The target was a bacterial ligand-binding SRPBCC domain-containing protein.

Target sequence: MKVALSTNIDLPPDEVWRRVQTPELLMHIAAPLVRFNMVNPAHASNFGEQERFLVDLTLFGLLPFGKQWIVPTVHMDDAAIWPKKLRDNGYSALITTWDHWITVEPDGERGTRYRDEVEVKAGLLTPFVWLFSQVFYRHRQRRWRALAERISGCSKR

Starting minibinder sequence: QPPLSLEEAAAILYYLARKSKGKKAYLAFIFAFLVEQYMEIAEDDDDDDDDDDDFTADDIRDFATRFIRYILSQ

Here is the predicted structure of the unmutated complex.
């Protein structure tokens, strides 16, 4: 089952693209609905530092997912060409597919179009995981918009 | 028959969670909770015309109806 959402982020496209490559952004926009605890490596400032990352997930107290591997990969033809894509692929024993794509591109003169696309497969639990994903990615984009407004307000002052 | 609203689906799922036992009660509660979370977060984003969520609410109602029928048939 698939989820697709787009939003405008009030930050320059290069800044949005830099931030989506960081565990710091992921942890911020997922909280408090999902907590990601970095296990291996215990610390990373950029997803480009390793091929895969082991995380321990705590969902809003309802479904423990335990440890998952995430494999962030950058997909762009040229650093000067838009759109740019990041694949944030996840897997575990419970969820066989969590295939997440982030697309970043300019939107108007100063903004950024940010798109989340995800496909989830979890057997008989697929509709539940899909509904959670519908909530989760809307939550992420809401927090991302709020973060961008705060950053933009700081820059102007 | 008119389809269930998301509010009606959540209410019925909470009721079934209280009346059921074991995994069925747990899943009904989670489902009801997730439907409520969707209504809250989707209300804030209803003005986005790039969202494909006109069909998302229909899919949620369909899955909720199927799950309710499953619980009641037990």

All structures and binding effects described here were computed, and none were measured.

## Mutant 1

With Y26M, L27V and D50K, the interface was predicted to be far less stable. In the binder's second helix, L27 had packed against target F128 and Y26 had grazed target L63, while D50 had no lasting contact. No reliable bound structure emerged. Shortening L27 may have weakened the hydrophobic packing, but the substitutions could not be judged separately. The starting sequence remained the working design.

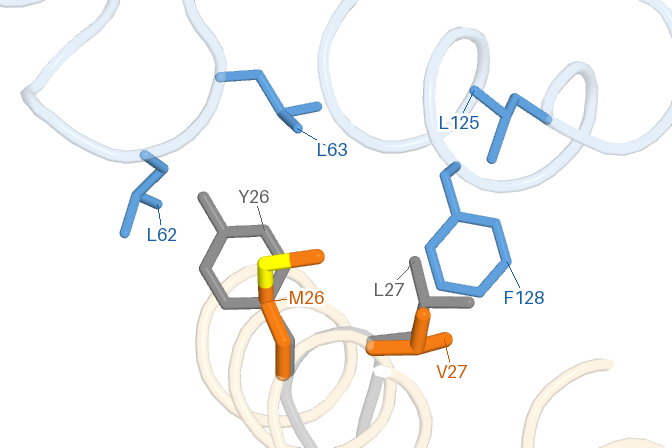
L27V and Y26M overlaid on the earlier pose near target L62, L63, L125 and F128, with old side chains gray, new ones orange and target residues blue. Throughout, dashed lines are the polar contacts of just the one model drawn; only those that persist from model to model count as bonds in the text.

## Mutant 2

F55E and F63L, both in the third helix, yielded a tighter predicted binder. Position 55 made no steady contact with either side chain. Binder F63 had lain against target M1, P127 and W130, and leucine kept P127 and W130 while giving up M1. A smaller hydrophobic residue may have fitted better there, although F55E could also have contributed. Both were carried into the working design.

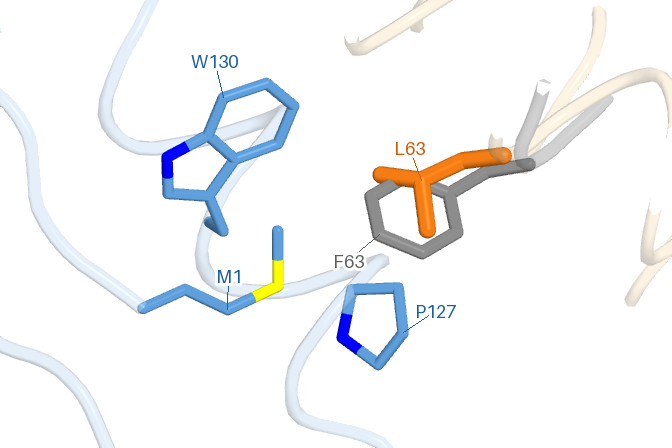
F63L beside target M1, P127 and W130.

## Mutant 3

If the binder carried D47E and D52E, its affinity was expected to hold steady. Each substitution lengthened an acidic side chain without changing its charge. Loop position 47 still had no stable partner, and E52, in the third helix, only brushed target A4 and R115. Neither substitution was retained.

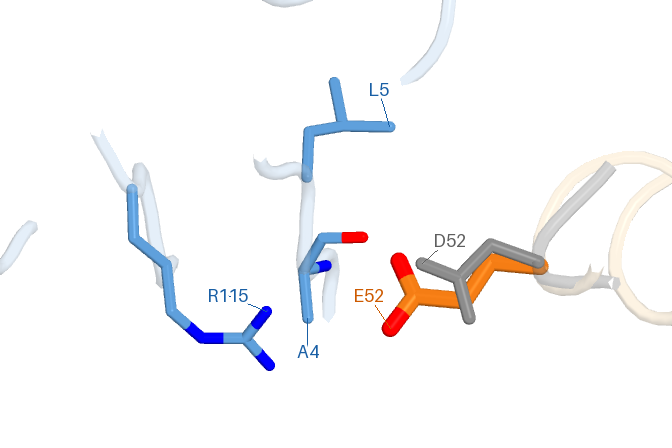
D52E near target A4, L5 and R115.

## Mutant 4

The modelled interface became more stable when D47E and D52E were combined with F67L. The acidic pair again made little contact and had been neutral on its own, which pointed to F67L. In the third helix, F67 had packed against target F128, whereas leucine only skimmed it. Meanwhile, binder I30 and L34 gained contact with F128, and binder Y38 with target L131. Removing the ring may have let the second helix settle closer. This mutant became the working design.

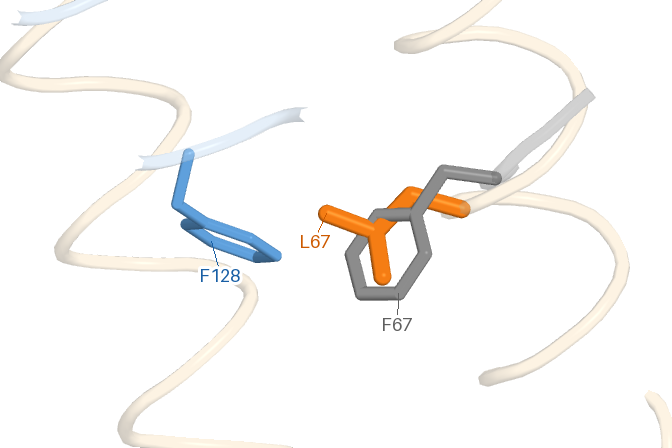
F67L beside target F128.

## Mutant 5

A10K and T56A gave a binder predicted to be equivalent to the working design. Position 10, in the first helix, stayed out of contact. Binder T56 had rested on target W130 and Q134, and alanine only grazed these and R138. Elsewhere, binder E47 formed a salt bridge with target R145 and binder L63 reached target M1, perhaps offsetting the loss. The working design was unchanged.

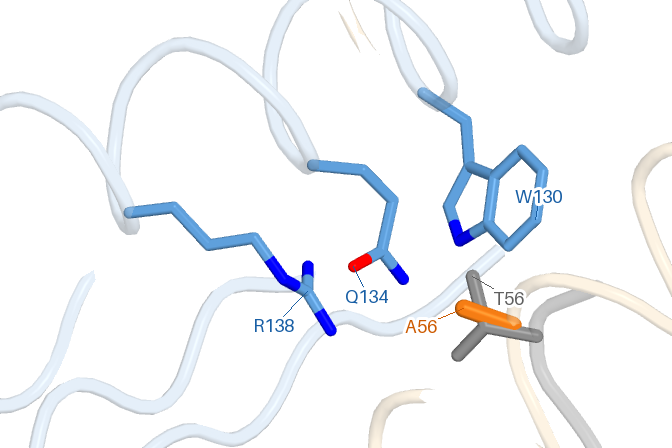
T56A near target W130, Q134 and R138.

## Mutant 6

With L27F, Q37F and Y38D in the second helix, affinity was expected to fall sharply. Binder L27 had packed against target F128, Q37 against target V135, and Y38 against target L131, Q134 and R138. The mutant could not be placed with confidence and was discarded. Aspartate beside the nonpolar L131 was a plausible cause, but either new phenylalanine could also have crowded the interface.

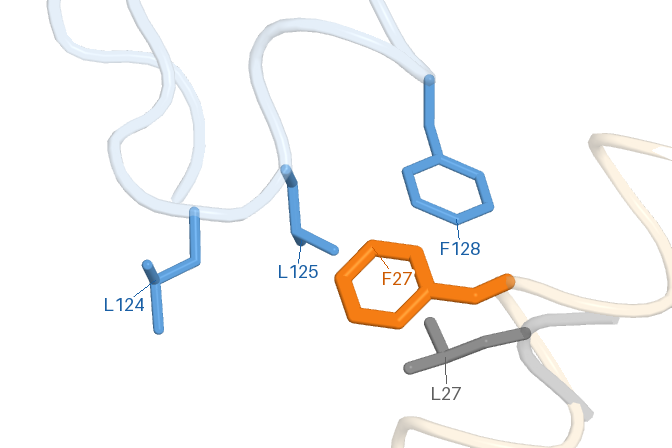
L27F overlaid on the earlier pose near target L124, L125 and F128.

## Mutant 7

The interface after D44E and I60M was plausibly less stable in the model. Binder E44 preserved the salt bridge to target R142. In the third helix, M60 kept isoleucine's contacts with target W130 and L131 and extended to Q134, but binder Y38 lost its hold on L131. The longer methionine may have disturbed neighbouring packing, though its effect was not isolated. The pair was dropped.

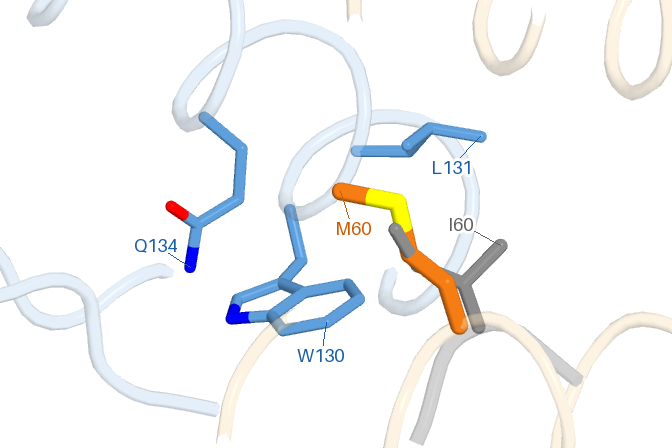
I60M beside target W130, L131 and Q134.

## Mutant 8

F33M and I60W produced a much looser predicted binder. Binder F33 had packed against F60 in a target loop, and binder I60 against target W130 and L131. No dependable complex was obtained. Tryptophan may have been too large for position 60, consistent with the methionine result, although losing the aromatic pairing at position 33 could also have mattered. The working design stood.

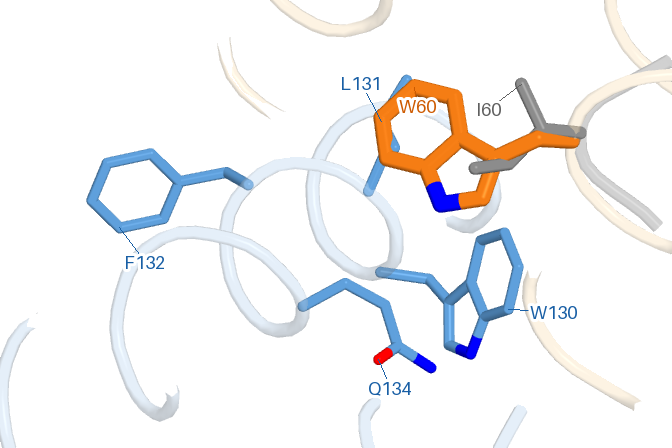
I60W overlaid on the earlier pose near target W130, L131, F132 and Q134.

## Mutant 9

Computed affinity held steady with D48Q, D50K and D59E. Binder Q48, in the loop, lightly touched target L5, S6, R138 and Q141, and K50 found no partner. E59 kept aspartate's contact with target W130 and added M1, while binder E47 met target R145. These additions brought no net benefit and were not kept. The tolerance of D50K here suggested that Y26M or L27V had caused the loss in mutant 1.

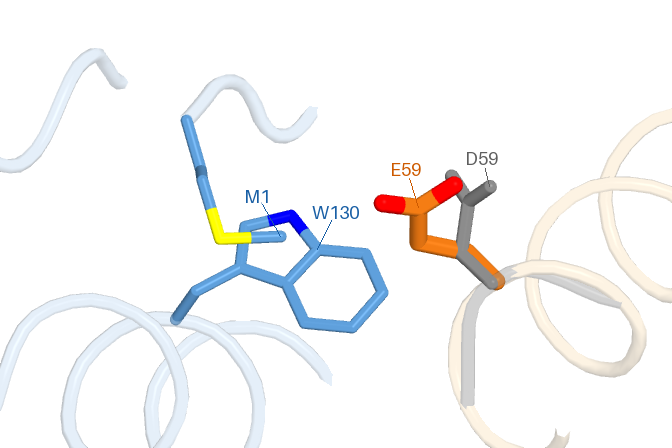
D59E beside target M1 and W130.

## Mutant 10

After E47R, D53N and D59L, the interface was predicted to be as stable as before. Reversing the charge at binder position 47 created no contact. N53 replaced the salt bridge to target R138 with a hydrogen bond, L59 lay against target M1 as well as W130, and binder L34 gained target F60. Either charge mattered little at these positions or gains and losses cancelled. The working design was retained.

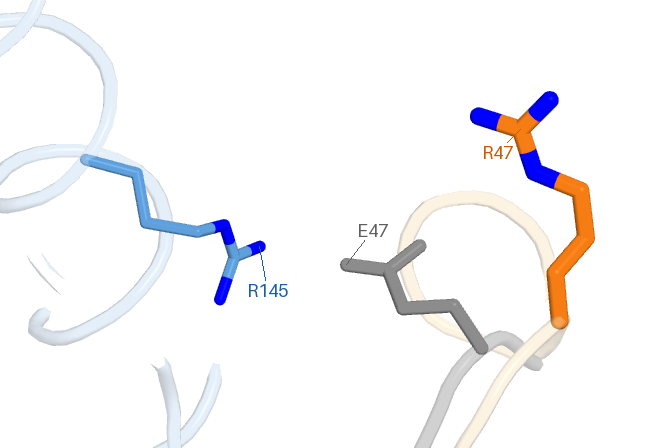
E47R shown with target R145.

## Mutant 11

I41V and A42V, in the second helix, yielded a binder computed to match the working design. The shorter V41 kept target V135, R138 and H139 but no longer reached R142. V42 grazed target R138, which alanine had not, and binder Q37 picked up target F60. The packing seemed to have been redistributed without improving, and neither substitution was adopted.

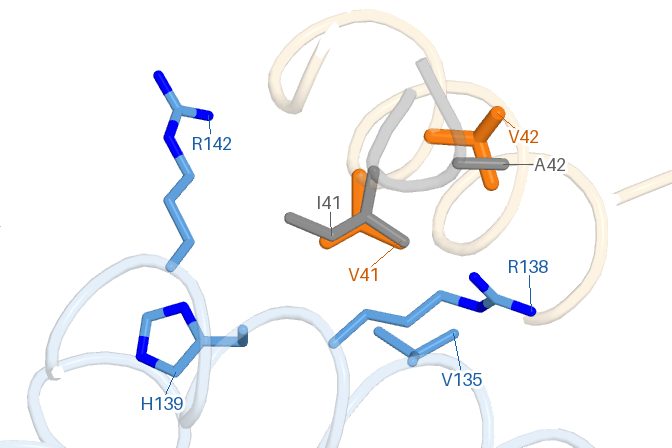
I41V and A42V near target V135, R138, H139 and R142.

## Mutant 12

With E47V and I60V, the binder's affinity was expected to stay about the same. Position 47 again made no lasting contact, while V60 preserved the packing against target W130 and L131. Together with the methionine and tryptophan mutants, this suggested that position 60 accepted a smaller branched side chain more readily than a longer or bulkier one. The working design kept E47 and I60.

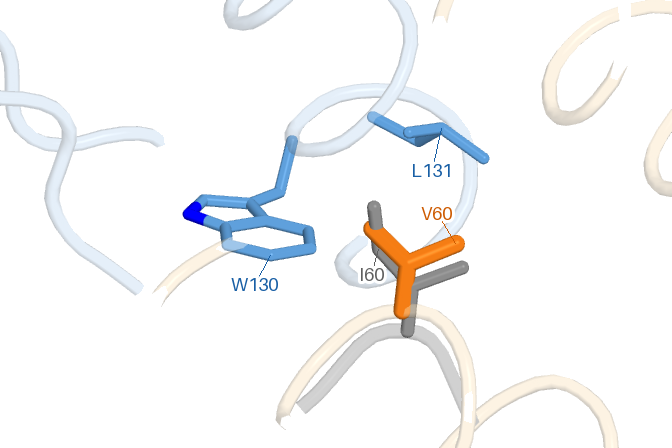
I60V beside target W130 and L131.

## Mutant 13

The predicted interface was much less stable after F31K and E52D, and no credible bound arrangement was found. Binder F31, in the second helix, had packed against target P127, F128 and L131, whereas E52 had only brushed target A4. Earlier designs had tolerated aspartate at position 52, so the likelier cause was a charged lysine replacing a ring on this hydrophobic patch. The mutant was set aside.

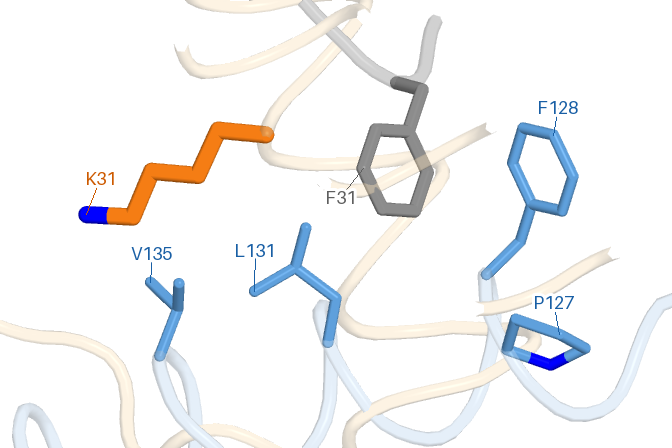
F31K overlaid on the earlier pose near target P127, F128, L131 and V135.

## Mutant 14

Y38F, A42V and T56A gave a binder with essentially unchanged predicted affinity. Binder F38 kept target Q134 and R138 but lost L131, V42 grazed R138, and A56 kept Q134 but lost target W130. Binder E52 gained packing against target L5 and a backbone hydrogen bond with R138. The tyrosine hydroxyl appeared dispensable in this combination, but nothing was carried forward.

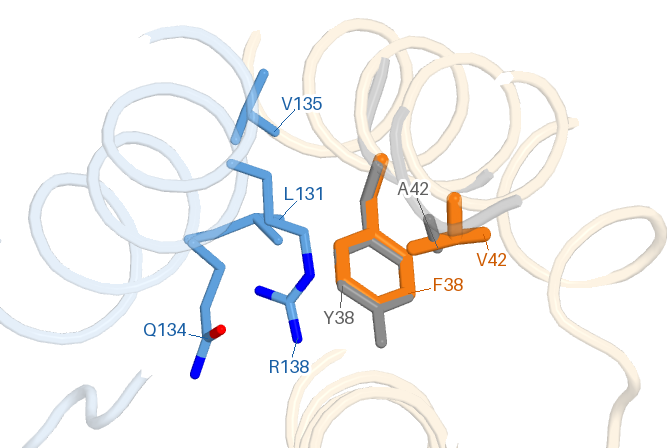
Y38F and A42V near target L131, Q134, V135 and R138.

## Mutant 15

If the binder carried I41V and A42I, its affinity was again expected to hold. Of the target residues that I41 had covered, valine kept R138 and lost V135, H139 and R142. Binder I42 only skimmed R138. The contacts did not explain why this loss cost so little. The working design stayed as it was.

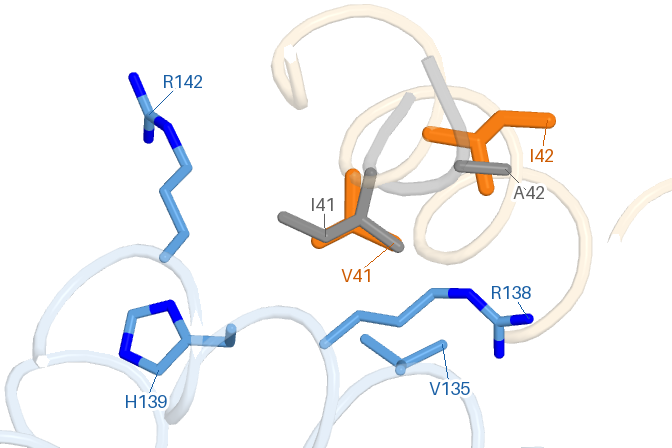
I41V and A42I near target V135, R138, H139 and R142.

## Mutant 16

With F31D and D44E, the modelled interface was far less stable. The binder adopted a different pose, in which D31 had left target P127, F128 and L131, and E44 had no salt bridge to target R142. Because E44 had kept that bridge in mutant 7, F31D was the stronger suspect. Charge of either sign seemed ill suited to position 31, and the mutant was discarded.

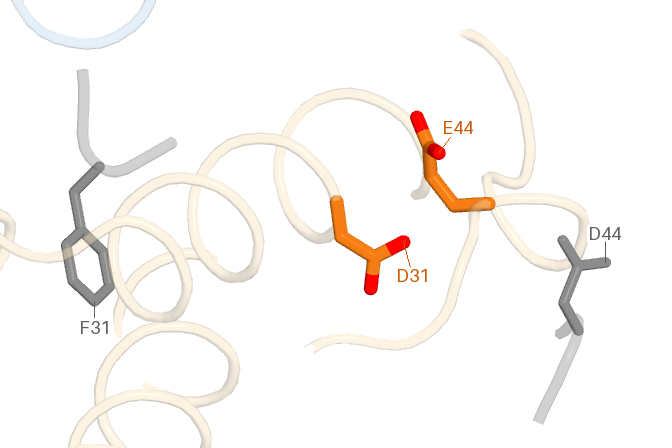
F31D and D44E, with the old binder overlaid on the new pose and no target residue close enough to draw.

## Mutant 17

F31Y and V35I yielded a looser predicted binder. Binder Y31 still packed against target P127, F128 and L131, and I35 grazed L131 just as valine had. Binder L63 even gained target M1, so the contacts offered no clear explanation. A hydroxyl on the nonpolar patch may have been costly, or the larger residue at position 35 may have caused crowding. Neither was kept.

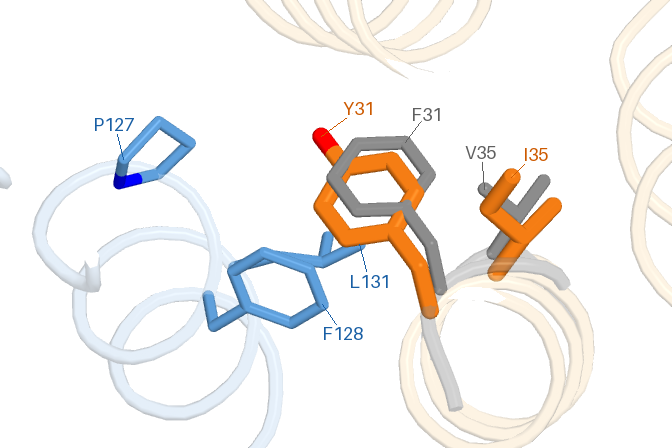
F31Y and V35I near target P127, F128 and L131.

## Mutant 18

With E52F and L67W, the binder's affinity was predicted to fall. Binder F52 lost the light contact with target A4, while W67 packed against target F128 more fully than leucine had. As in mutant 4, an aromatic residue at position 67 accompanied the poorer outcome, suggesting that bulk there was unhelpful, although E52F may have shared responsibility. The working design was left unchanged.

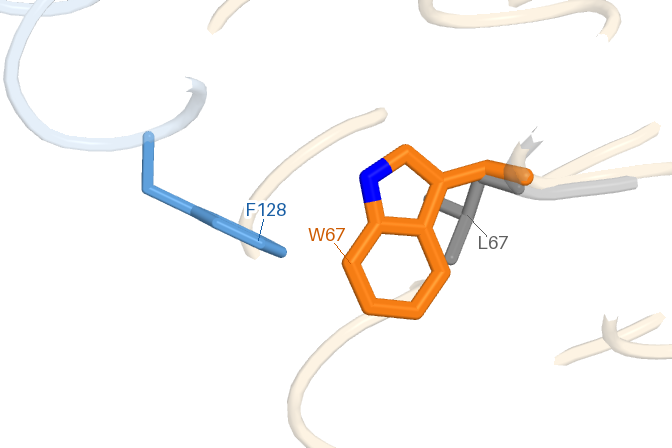
L67W beside target F128.

## The resulting design

The best design was mutant 4, which carried D47E, D52E, F55E, F63L and F67L. It was predicted to bind far better than the starting sequence, with a confidently modelled interface.

Final sequence: QPPLSLEEAAAILYYLARKSKGKKAYLAFIFAFLVEQYMEIAEDDDEDDDDEDDETADDIRDLATRLIRYILSQ

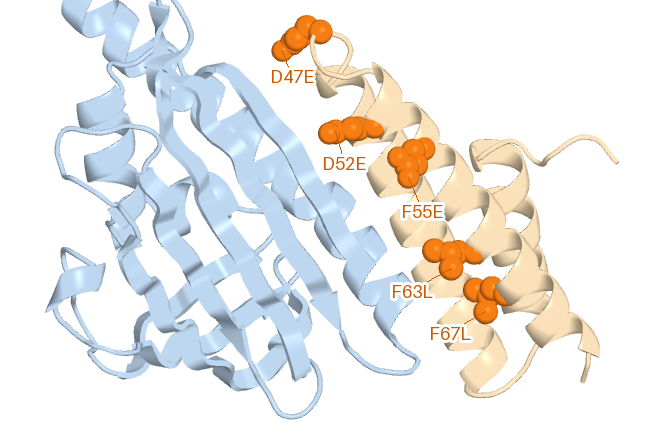
The final complex, with the target pale blue, the binder pale orange and side chains that differ from the start as orange spheres.

## What the predictions favored

The predictions favored hydrophobic packing on the target helix bearing P127, F128, W130, L131 and F132. Binder L27, I30, F31 and L34 surrounded F128, with F31 also covering P127 and L131, while binder F33 met target F60. Phenylalanine was preferred at position 31, since every mutant with a charge or hydroxyl there fared worse. In the third helix, modest aliphatic side chains were favored: isoleucine or valine at 60, and leucine at 63 and 67.

Farther along, binder Q37, an aromatic residue at 38 and isoleucine or valine at 41 covered the target around Q134, V135 and R138. Binder D44 and D53 paired with target R142 and R138, although asparagine was tolerated at 53. Binder T56 and D59 rested on target W130 but accepted substitutions, as did the loop, without predicted gain.

The changes to avoid were charge at binder position 31 and, less certainly, aspartate at 38, replacement of L27, and added bulk at 60 or 67. Extra contacts alone were a poor guide to predicted affinity.